# Reading a nanobody interface on a Pseudomonas DUF1311 protein

The nanobody covers a mostly helical surface of its target, a DUF1311 domain-containing protein from Pseudomonas. Aromatic and aliphatic side chains cluster beside a short loop, and a polar stretch rich in charged residues lies next to them.

Target sequence: MPINESTNPYVANSDAIKHCQALFLEADRLSDQAYSVLDEPFSSQTMLKFSLAKKCADEKYRQAWQAWLLARENAQ

Starting nanobody: QVQLVESGGGLVQPGGSLRLSCVASGFTLSDPSYPFYGWFRQAPGKEREGLSLIAADSPGATSYSDSVKGRFTISRDNAKNTVYLQMNSLKPEDTAVYYCVANRNTLTGENEYWGQGTQVTVSS

Backbone model:
């Protein structure tokens, strides 16, 4: 018996879970990139570089968490 | 209001040690909108020099300038809302006013907060 897209939690959850996973992976990549700024000797630009890079990572994490909450709601 | 207050400066002989404290008020060090804390210094007639930075997130990654790496250690104690700078093997060229800095990231911009500074004098 076919389940249409609106009633198949595994299809919708699987795609939504993959989307969440991709967002978390990108957030992790941005976080690693931000913290790599701190591996270099501190310079006059370090504070600005880290601040901007960390902001990008934090925004991506917020996006990923929102997607995860929506995916969990749809799985219920 | 956000405030940073440094203390622990003073007169010390070459080779000595000092620990600076920076007490924050108006926010907590664990606030996620504050991604890092740092220490700067300024000697008379010189430009302000960045020394060290500690990330606010666990595990608290650090960065140091070449001029202080191996001698200075930045740390924080979230329970006391305080950032520290442990200064060892002090030299006359470390004589300066030392400033604590916090940077706040918001959705609409960034704010940079500085303490009033604490004087460190290294002299025999």
């Amino acid at each position: 018996m076919p389940i249409n897209e609106s009633t198949n939690p595994y299809v919708a959850n699987s795609d939504a879970i993959k989307h969440c996973q991709a967002l978390f992976l990108e957030a992790d990549r941005l976080s690693d990139q931000a913290y790599s700024v701190l591996d270099e000797p501190f310079s006059s630009q370090t504070m600005l570089k880290f601040s901007l890079a960390k902001k990008c990572a934090d925004e991506k994490y917020r996006q990923a968490w929102q997607a995860w909450l929506l995916a969990r709601e749809n799985a219920q | 209001q956000v405030q940073l207050v440094e203390s622990g400066g003073g007169l010390v002989q070459p080779g000595g040690s000092l620990r600076l404290s920076c007490v924050a008020s108006g926010f907590t060090l664990s606030d996620p909108s504050y991604p890092f804390y740092g220490w700067f210094r300024q000697a008379p007639g010189k430009e302000r020099e960045g020394l060290s930075l500690i990330a606010a997130d666990s595990p608290g990654a650090t960065s140091y300038s070449d001029s202080v790496k191996g001698r200075f250690t930045i740390s924080r104690d979230n329970a006391k809302n305080t950032v520290y700078l442990q200064m060892n093997s002090l030299k006359p060229e470390d004589t300066a006013v030392y400033y604590c800095v916090a940077n706040r990231n918001t959705l609409t911009g960034e704010n940079e907060y500085w303490g009033q500074g604490t004087q460190v004098t290294v002299s025999s």

Every structure and outcome here expresses how a prediction model sees the interface, and none is a laboratory measurement. Numbering is sequential along each chain and follows no antibody scheme. All substitutions are in the binder, and each trial is compared with the best design so far.

## Ala55 to Thr

Ala55 in CDR2 rests against the target's Tyr35 and Phe50. Is there room for threonine?

The substitution is predicted to be strongly beneficial and is carried forward. Thr55 meets the same two rings and probably fills the space beside them better. Nearby, binder Asp57 settles against Tyr35 and gives up a salt bridge to target Lys54.

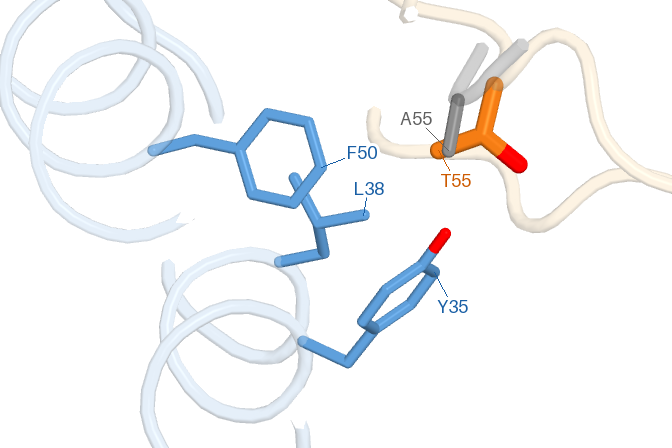
Ala55 to Thr beside target Tyr35, Leu38 and Phe50, with the old side chain gray, the new one orange and target residues blue. Dashes in these pictures mark polar contacts in a single prediction; only those that persist from model to model count as bonds in the text.

## Thr106 to Trp

Thr106 in CDR3 now only grazes target Lys55. What does a large aromatic do here?

Tryptophan is predicted to be deleterious, so threonine stays. The ring makes no more than a glancing contact, and binder Glu110 loses its hydrogen bond to target Ser51, suggesting that the bulk disturbs the loop.

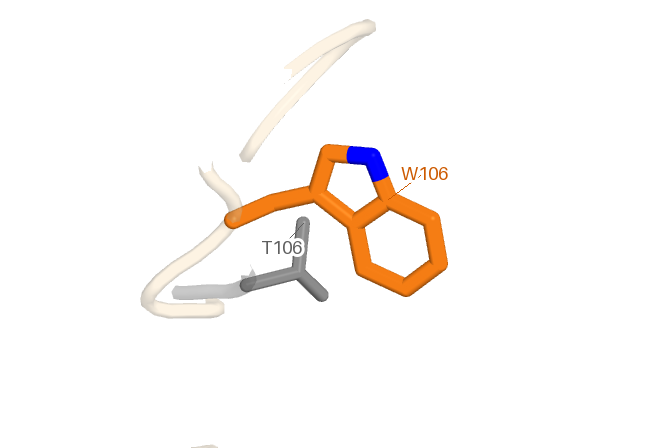
Thr106 to Trp in close-up.

## Pro35 to Val and Glu110 to Thr

Pro35 in CDR1 brushes target Lys54, while Glu110 in CDR3 hydrogen-bonds to target Ser51. How do two short, branched replacements fare?

The pair is predicted to be deleterious and is dropped. Val35 lies against target Phe50 and Lys54, but Thr110 hardly reaches Ser51, and binder Asp57 eases off target Tyr35. The losses may outweigh the gain, though neither substitution can be blamed alone.

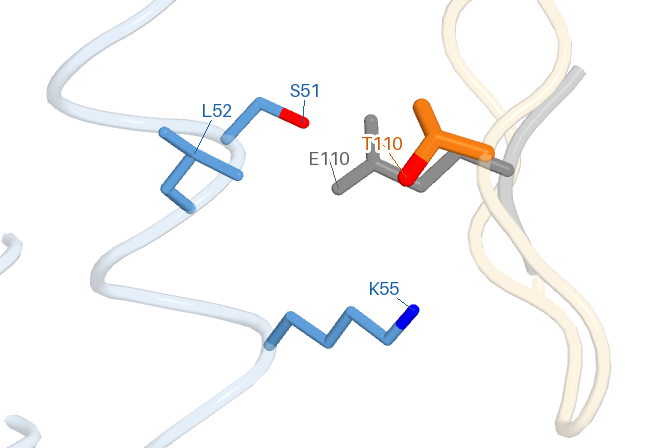
Glu110 to Thr with target Ser51, Leu52 and Lys55.

## Gly109 to Ser and Glu112 to Asn

In CDR3, Gly109 lightly touches target Lys55, and Glu112 target Met47. What follows from adding a hydroxyl and removing a charge?

Together they are predicted to be beneficial, and both join the best design so far. Their own contacts remain faint, but binder Asn105 and the backbone of Thr106 gain hydrogen bonds to Lys55. The effect may be indirect, through the way the loop sits.

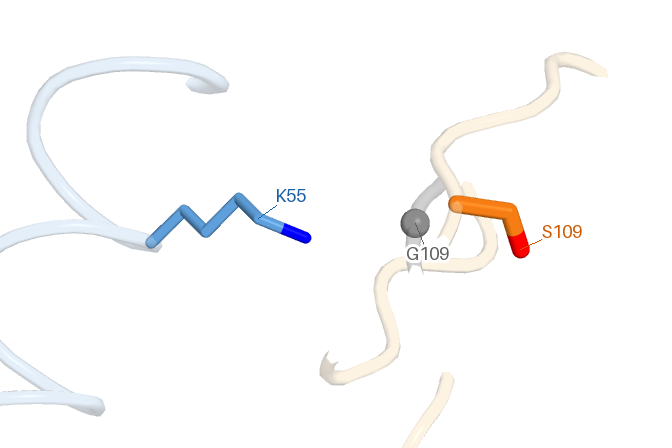
Gly109 to Ser with target Lys55.

## Thr62 to Met and Asn112 to Val

Thr62 in CDR2 skims target Leu38, as Asn112 does target Met47. Do these margins suit hydrophobic side chains?

The prediction is deleterious, and neither is kept. Met62 stays peripheral, Val112 finds no lasting partner, and binder Asn105 loses its hold on target Lys55. The added nonpolar surface apparently goes unburied.

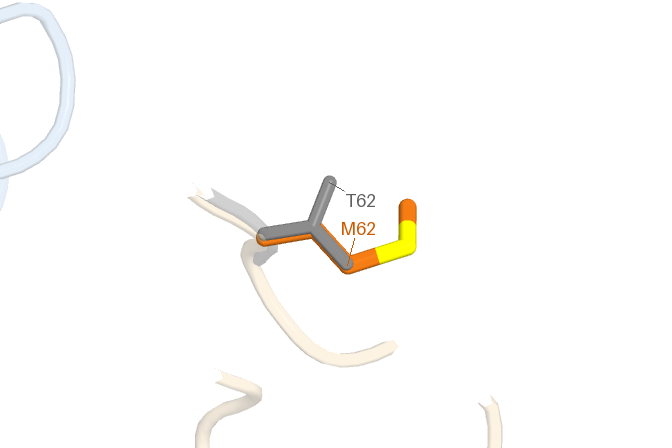
Thr62 to Met in close-up.

## Phe36 to Ile

Phe36 in CDR1 nestles against target Met47, Phe50 and Ser51. Can isoleucine do the ring's job?

Phenylalanine stays, because the swap is predicted to be deleterious. Ile36 retains Met47 and Phe50 but misses Ser51, and packing around binder Phe40 and Leu53 rearranges. The shorter side chain probably underfills the site.

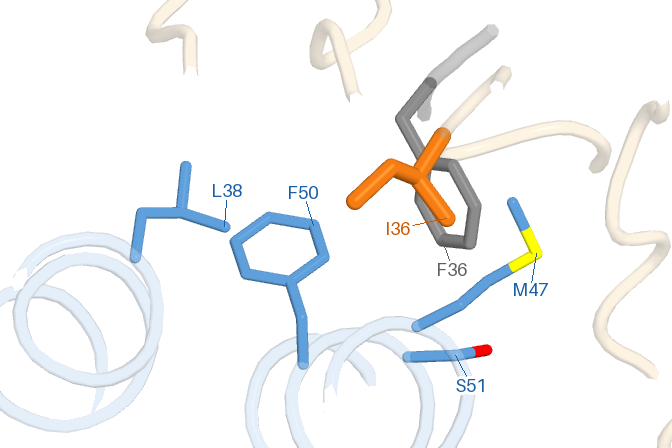
Phe36 to Ile with target Leu38, Met47, Phe50 and Ser51.

## Ser109 to Gly

Ser109 has only a light contact with target Lys55. What happens when it returns to glycine?

The reversal is predicted to be neutral, and serine is retained. Glycine touches Lys55 just as lightly. This points to Glu112 to Asn as the likely source of the earlier paired gain.

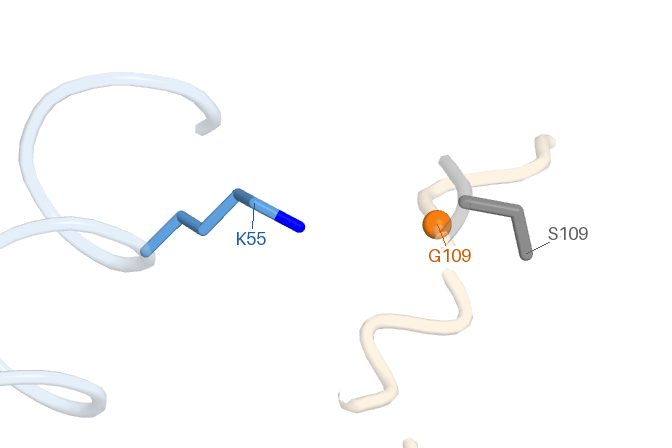
Ser109 to Gly with target Lys55.

## Leu53 to His and Thr106 to Asn

Leu53 in CDR2 presses on target Leu38 and Phe42, and the Thr106 backbone hydrogen-bonds to target Lys55. How does the interface take an imidazole and an amide?

This trial is predicted to be strongly deleterious and is set aside. His53 keeps both neighbors, but the binder shifts, Thr55 leaves target Phe50, and Asn106 has no stable contact. A polar ring in a hydrophobic patch is a plausible cause, though it is not tested alone.

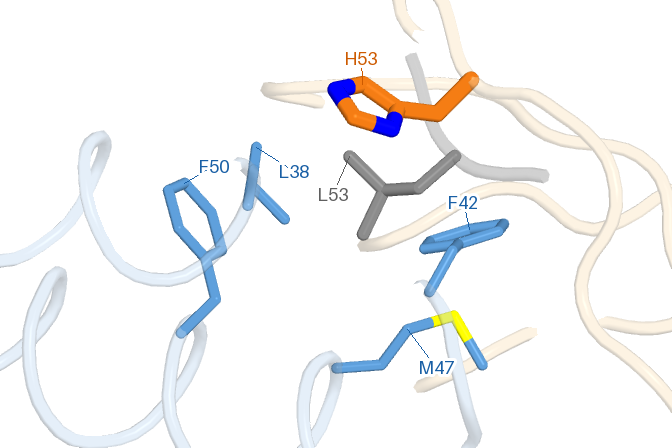
Leu53 to His with target Leu38, Phe42, Met47 and Phe50.

## Thr106 to Asp

Thr106 meets target Lys55 through its backbone. Does a negative charge near that lysine matter?

Aspartate is predicted to be neutral and is not adopted. It only brushes Lys55, and binder Asn105 loses its hydrogen bond there. No salt bridge appears, perhaps because both charges remain well solvated.

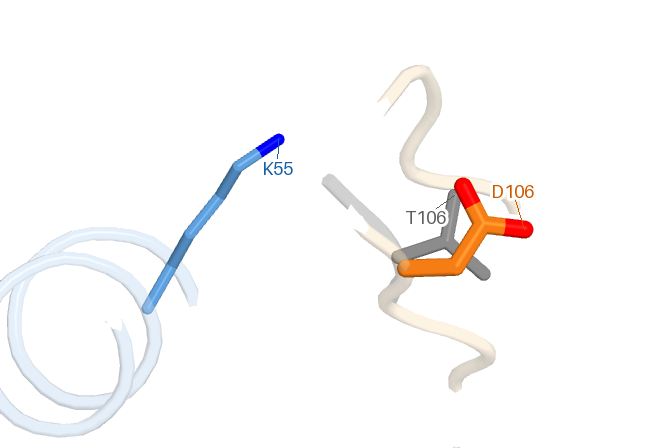
Thr106 to Asp with target Lys55.

## Asn103 to Gln and Thr106 to Tyr

Asn103 in CDR3 just reaches target Ser51, while Thr106 holds its backbone bond to target Lys55. What if both side chains grow?

The combination is predicted to be deleterious and is discarded. Gln103 gains nothing, Tyr106 has no consistent partner, and the binder loses both Asn105's bond to Lys55 and Leu107's contact with target Arg62. Extra bulk may displace the loop.

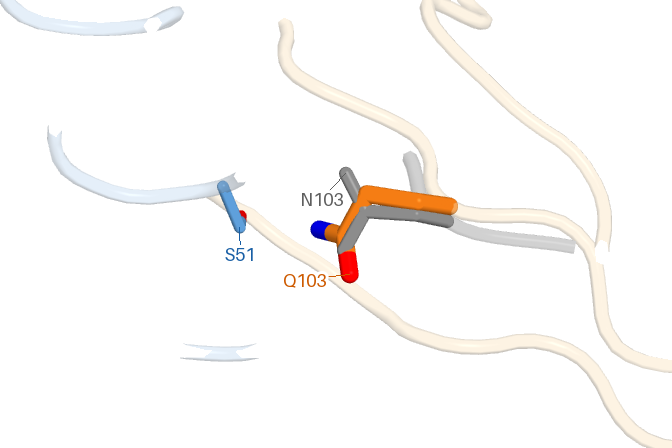
Asn103 to Gln with target Ser51.

## Asp57 to Ser

Asp57 in CDR2 lies against target Tyr35 and hydrogen-bonds to it. Can a small hydroxyl side chain serve?

Serine is predicted to be deleterious, leaving aspartate in place. Ser57 scarcely contacts the tyrosine, probably because it is too short to keep the bond.

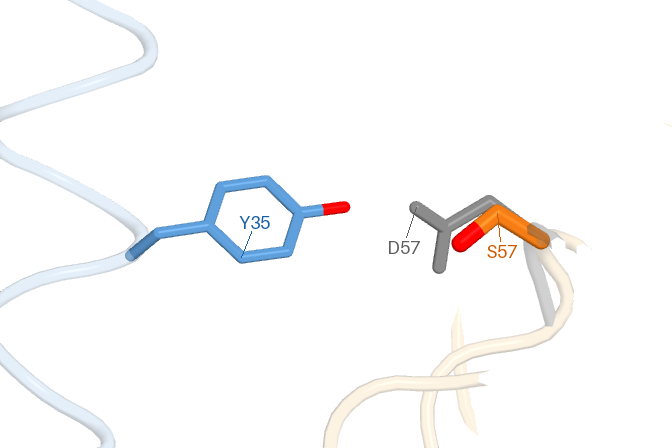
Asp57 to Ser with target Tyr35.

## Asp57 to Phe and Thr106 to Asp

Asp57 bonds to target Tyr35, and Thr106 to target Lys55. What comes of offering a ring to the tyrosine and an acid to the lysine?

The predicted effect is deleterious, and both are dropped. Phe57 finds no settled contact, and Asp106 only skims Lys55. Since Asp106 alone is neutral, the cost probably comes from position 57.

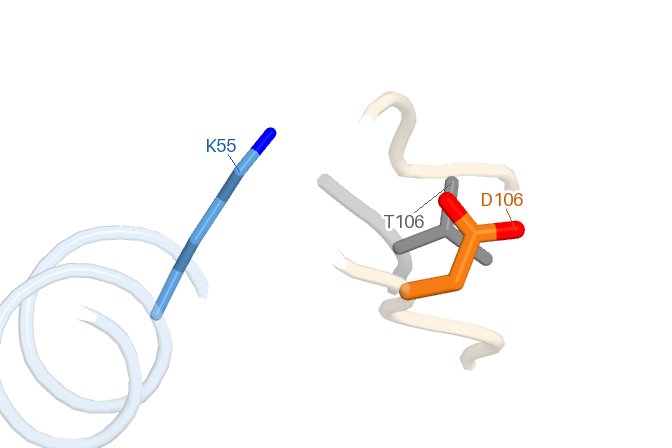
Thr106 to Asp with target Lys55.

## Pro35 to Val

Pro35 makes slight contact with target Lys54. How does valine fare on its own?

It is predicted to be neutral, so proline remains. Val35 sits more firmly against Lys54, while the CDR3 hydrogen bonds to target Lys55 disappear. The two effects may cancel.

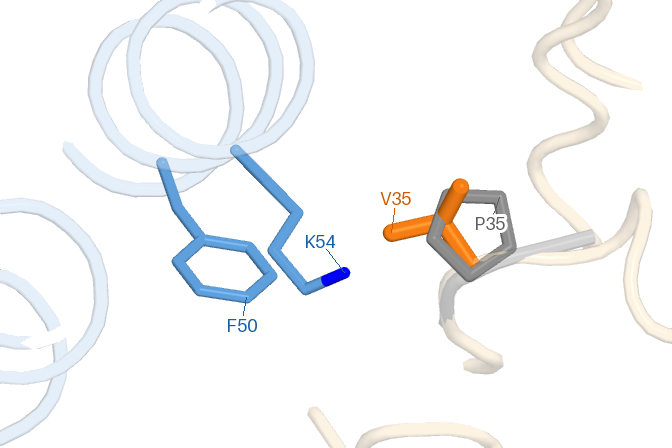
Pro35 to Val with target Phe50 and Lys54.

## Phe36 to Tyr

The ring of Phe36 touches target Met47, Phe50 and Ser51. What difference does one hydroxyl make?

Tyrosine is predicted to be deleterious and is not kept. It has the same partners, though the CDR3 bonds to target Lys55 are lost. The neutral Val35 variant loses those too, so the contacts do not fully explain this result.

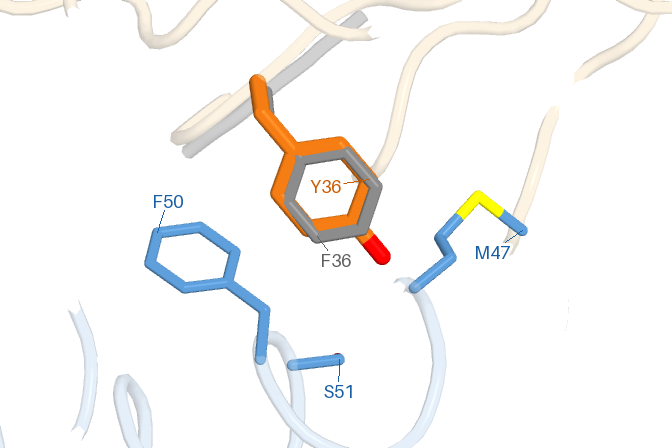
Phe36 to Tyr with target Met47, Phe50 and Ser51.

## Thr55 to Phe and Asp57 to Leu

Thr55 sits against target Tyr35 and Phe50, and Asp57 bonds to that tyrosine. Does this aromatic patch take larger hydrophobic partners?

The pair is predicted to be strongly deleterious and is rejected. The binder can no longer be placed reliably, so there are no contacts to interpret. Crowding at 55 and loss of the hydrogen bond at 57 are both possible causes.

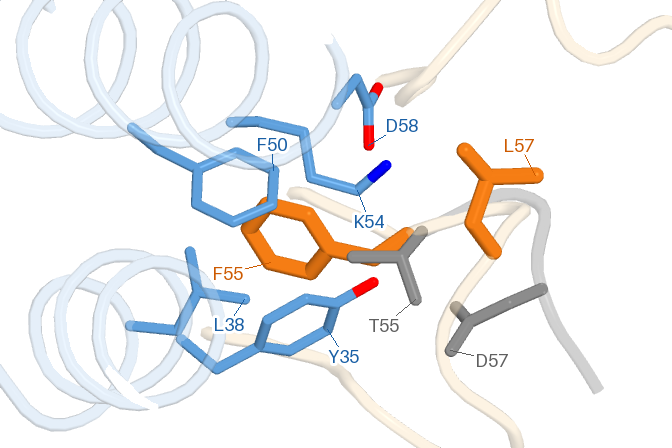
Thr55 to Phe and Asp57 to Leu, laid onto the earlier design's pose, with target Tyr35, Leu38, Phe50, Lys54 and Asp58.

## Ser33 to Asn and Glu110 to Thr

Ser33 in CDR1 has no regular partner, whereas Glu110 bonds to target Ser51. What do these two polar replacements bring?

The outcome is predicted to be neutral, and neither is carried forward. Asn33 stays clear of the target, and Thr110 only grazes Ser51. The glutamate's hydrogen bond therefore seems dispensable in this setting.

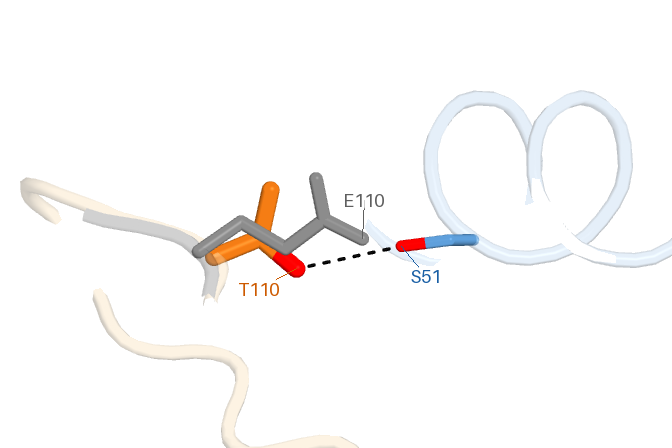
Glu110 to Thr with target Ser51.

## Phe36 to Trp

Phe36 covers target Met47, Phe50 and Ser51 with a single ring. How does a double ring compare?

Tryptophan is predicted to be strongly deleterious, and phenylalanine stays. Trp36 keeps the same neighbors and binder Leu53 also reaches Phe50, so the contacts offer no explanation. Taken with isoleucine and tyrosine, the result suggests a site closely fitted to phenylalanine.

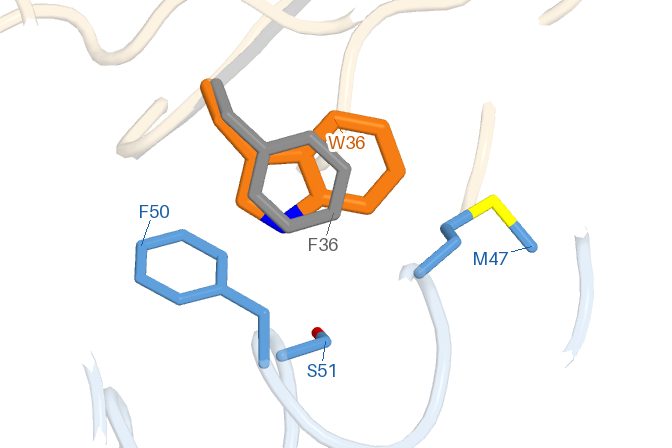
Phe36 to Trp with target Met47, Phe50 and Ser51.

## Leu107 to Pro

Leu107 in CDR3 leans on target Arg62. What happens when proline constrains the backbone here?

The substitution is predicted to be neutral, and leucine is retained. Pro107 also rests on Arg62, so either nonpolar side chain appears sufficient.

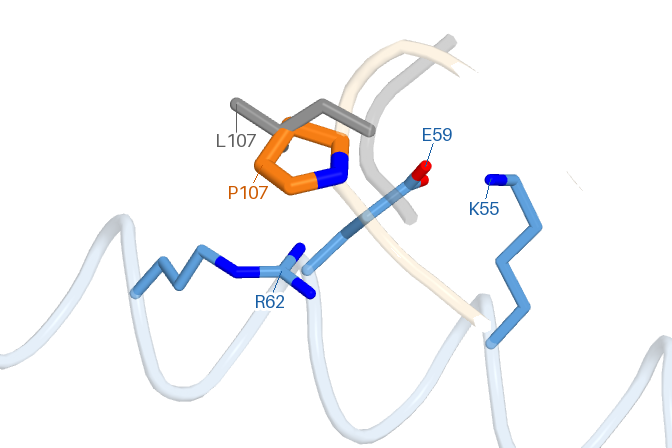
Leu107 to Pro with target Lys55, Glu59 and Arg62.

## The final design and what the target favors

The best design overall carries Ala55 to Thr, Gly109 to Ser and Glu112 to Asn. Relative to the start, this set is predicted to be strongly beneficial, and the interface is modelled with confidence.

Final sequence: QVQLVESGGGLVQPGGSLRLSCVASGFTLSDPSYPFYGWFRQAPGKEREGLSLITADSPGATSYSDSVKGRFTISRDNAKNTVYLQMNSLKPEDTAVYYCVANRNTLTSENNYWGQGTQVTVSS

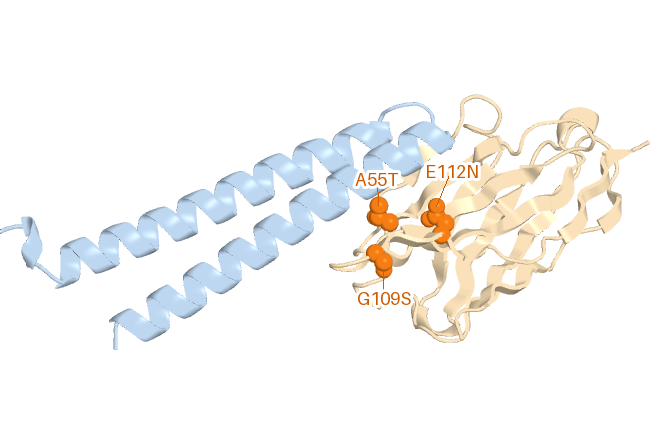
The final complex, with the target pale blue, the binder pale orange and its substituted Thr55, Ser109 and Asn112 as orange spheres.

The predictions favor a close fit over the target's Tyr35, Leu38, Phe42, Met47 and Phe50. In the binder, that means phenylalanine at 36, a compact threonine at 55, a hydrogen-bonding aspartate at 57 and probably a nonpolar leucine at 53. Framework Phe40, Ser63 and Tyr64 also engage the target's loop, though no trial varies them.

Along the polar stretch, the predictions are more permissive, accepting alternatives at binder positions 107, 109 and, in one setting, 110. They lean toward asparagine at 112 and a small residue such as threonine or aspartate at 106. They disfavor reshaping Phe36, giving up the bond to target Tyr35, and adding bulky or hydrophobic side chains where the target offers little to bury them against.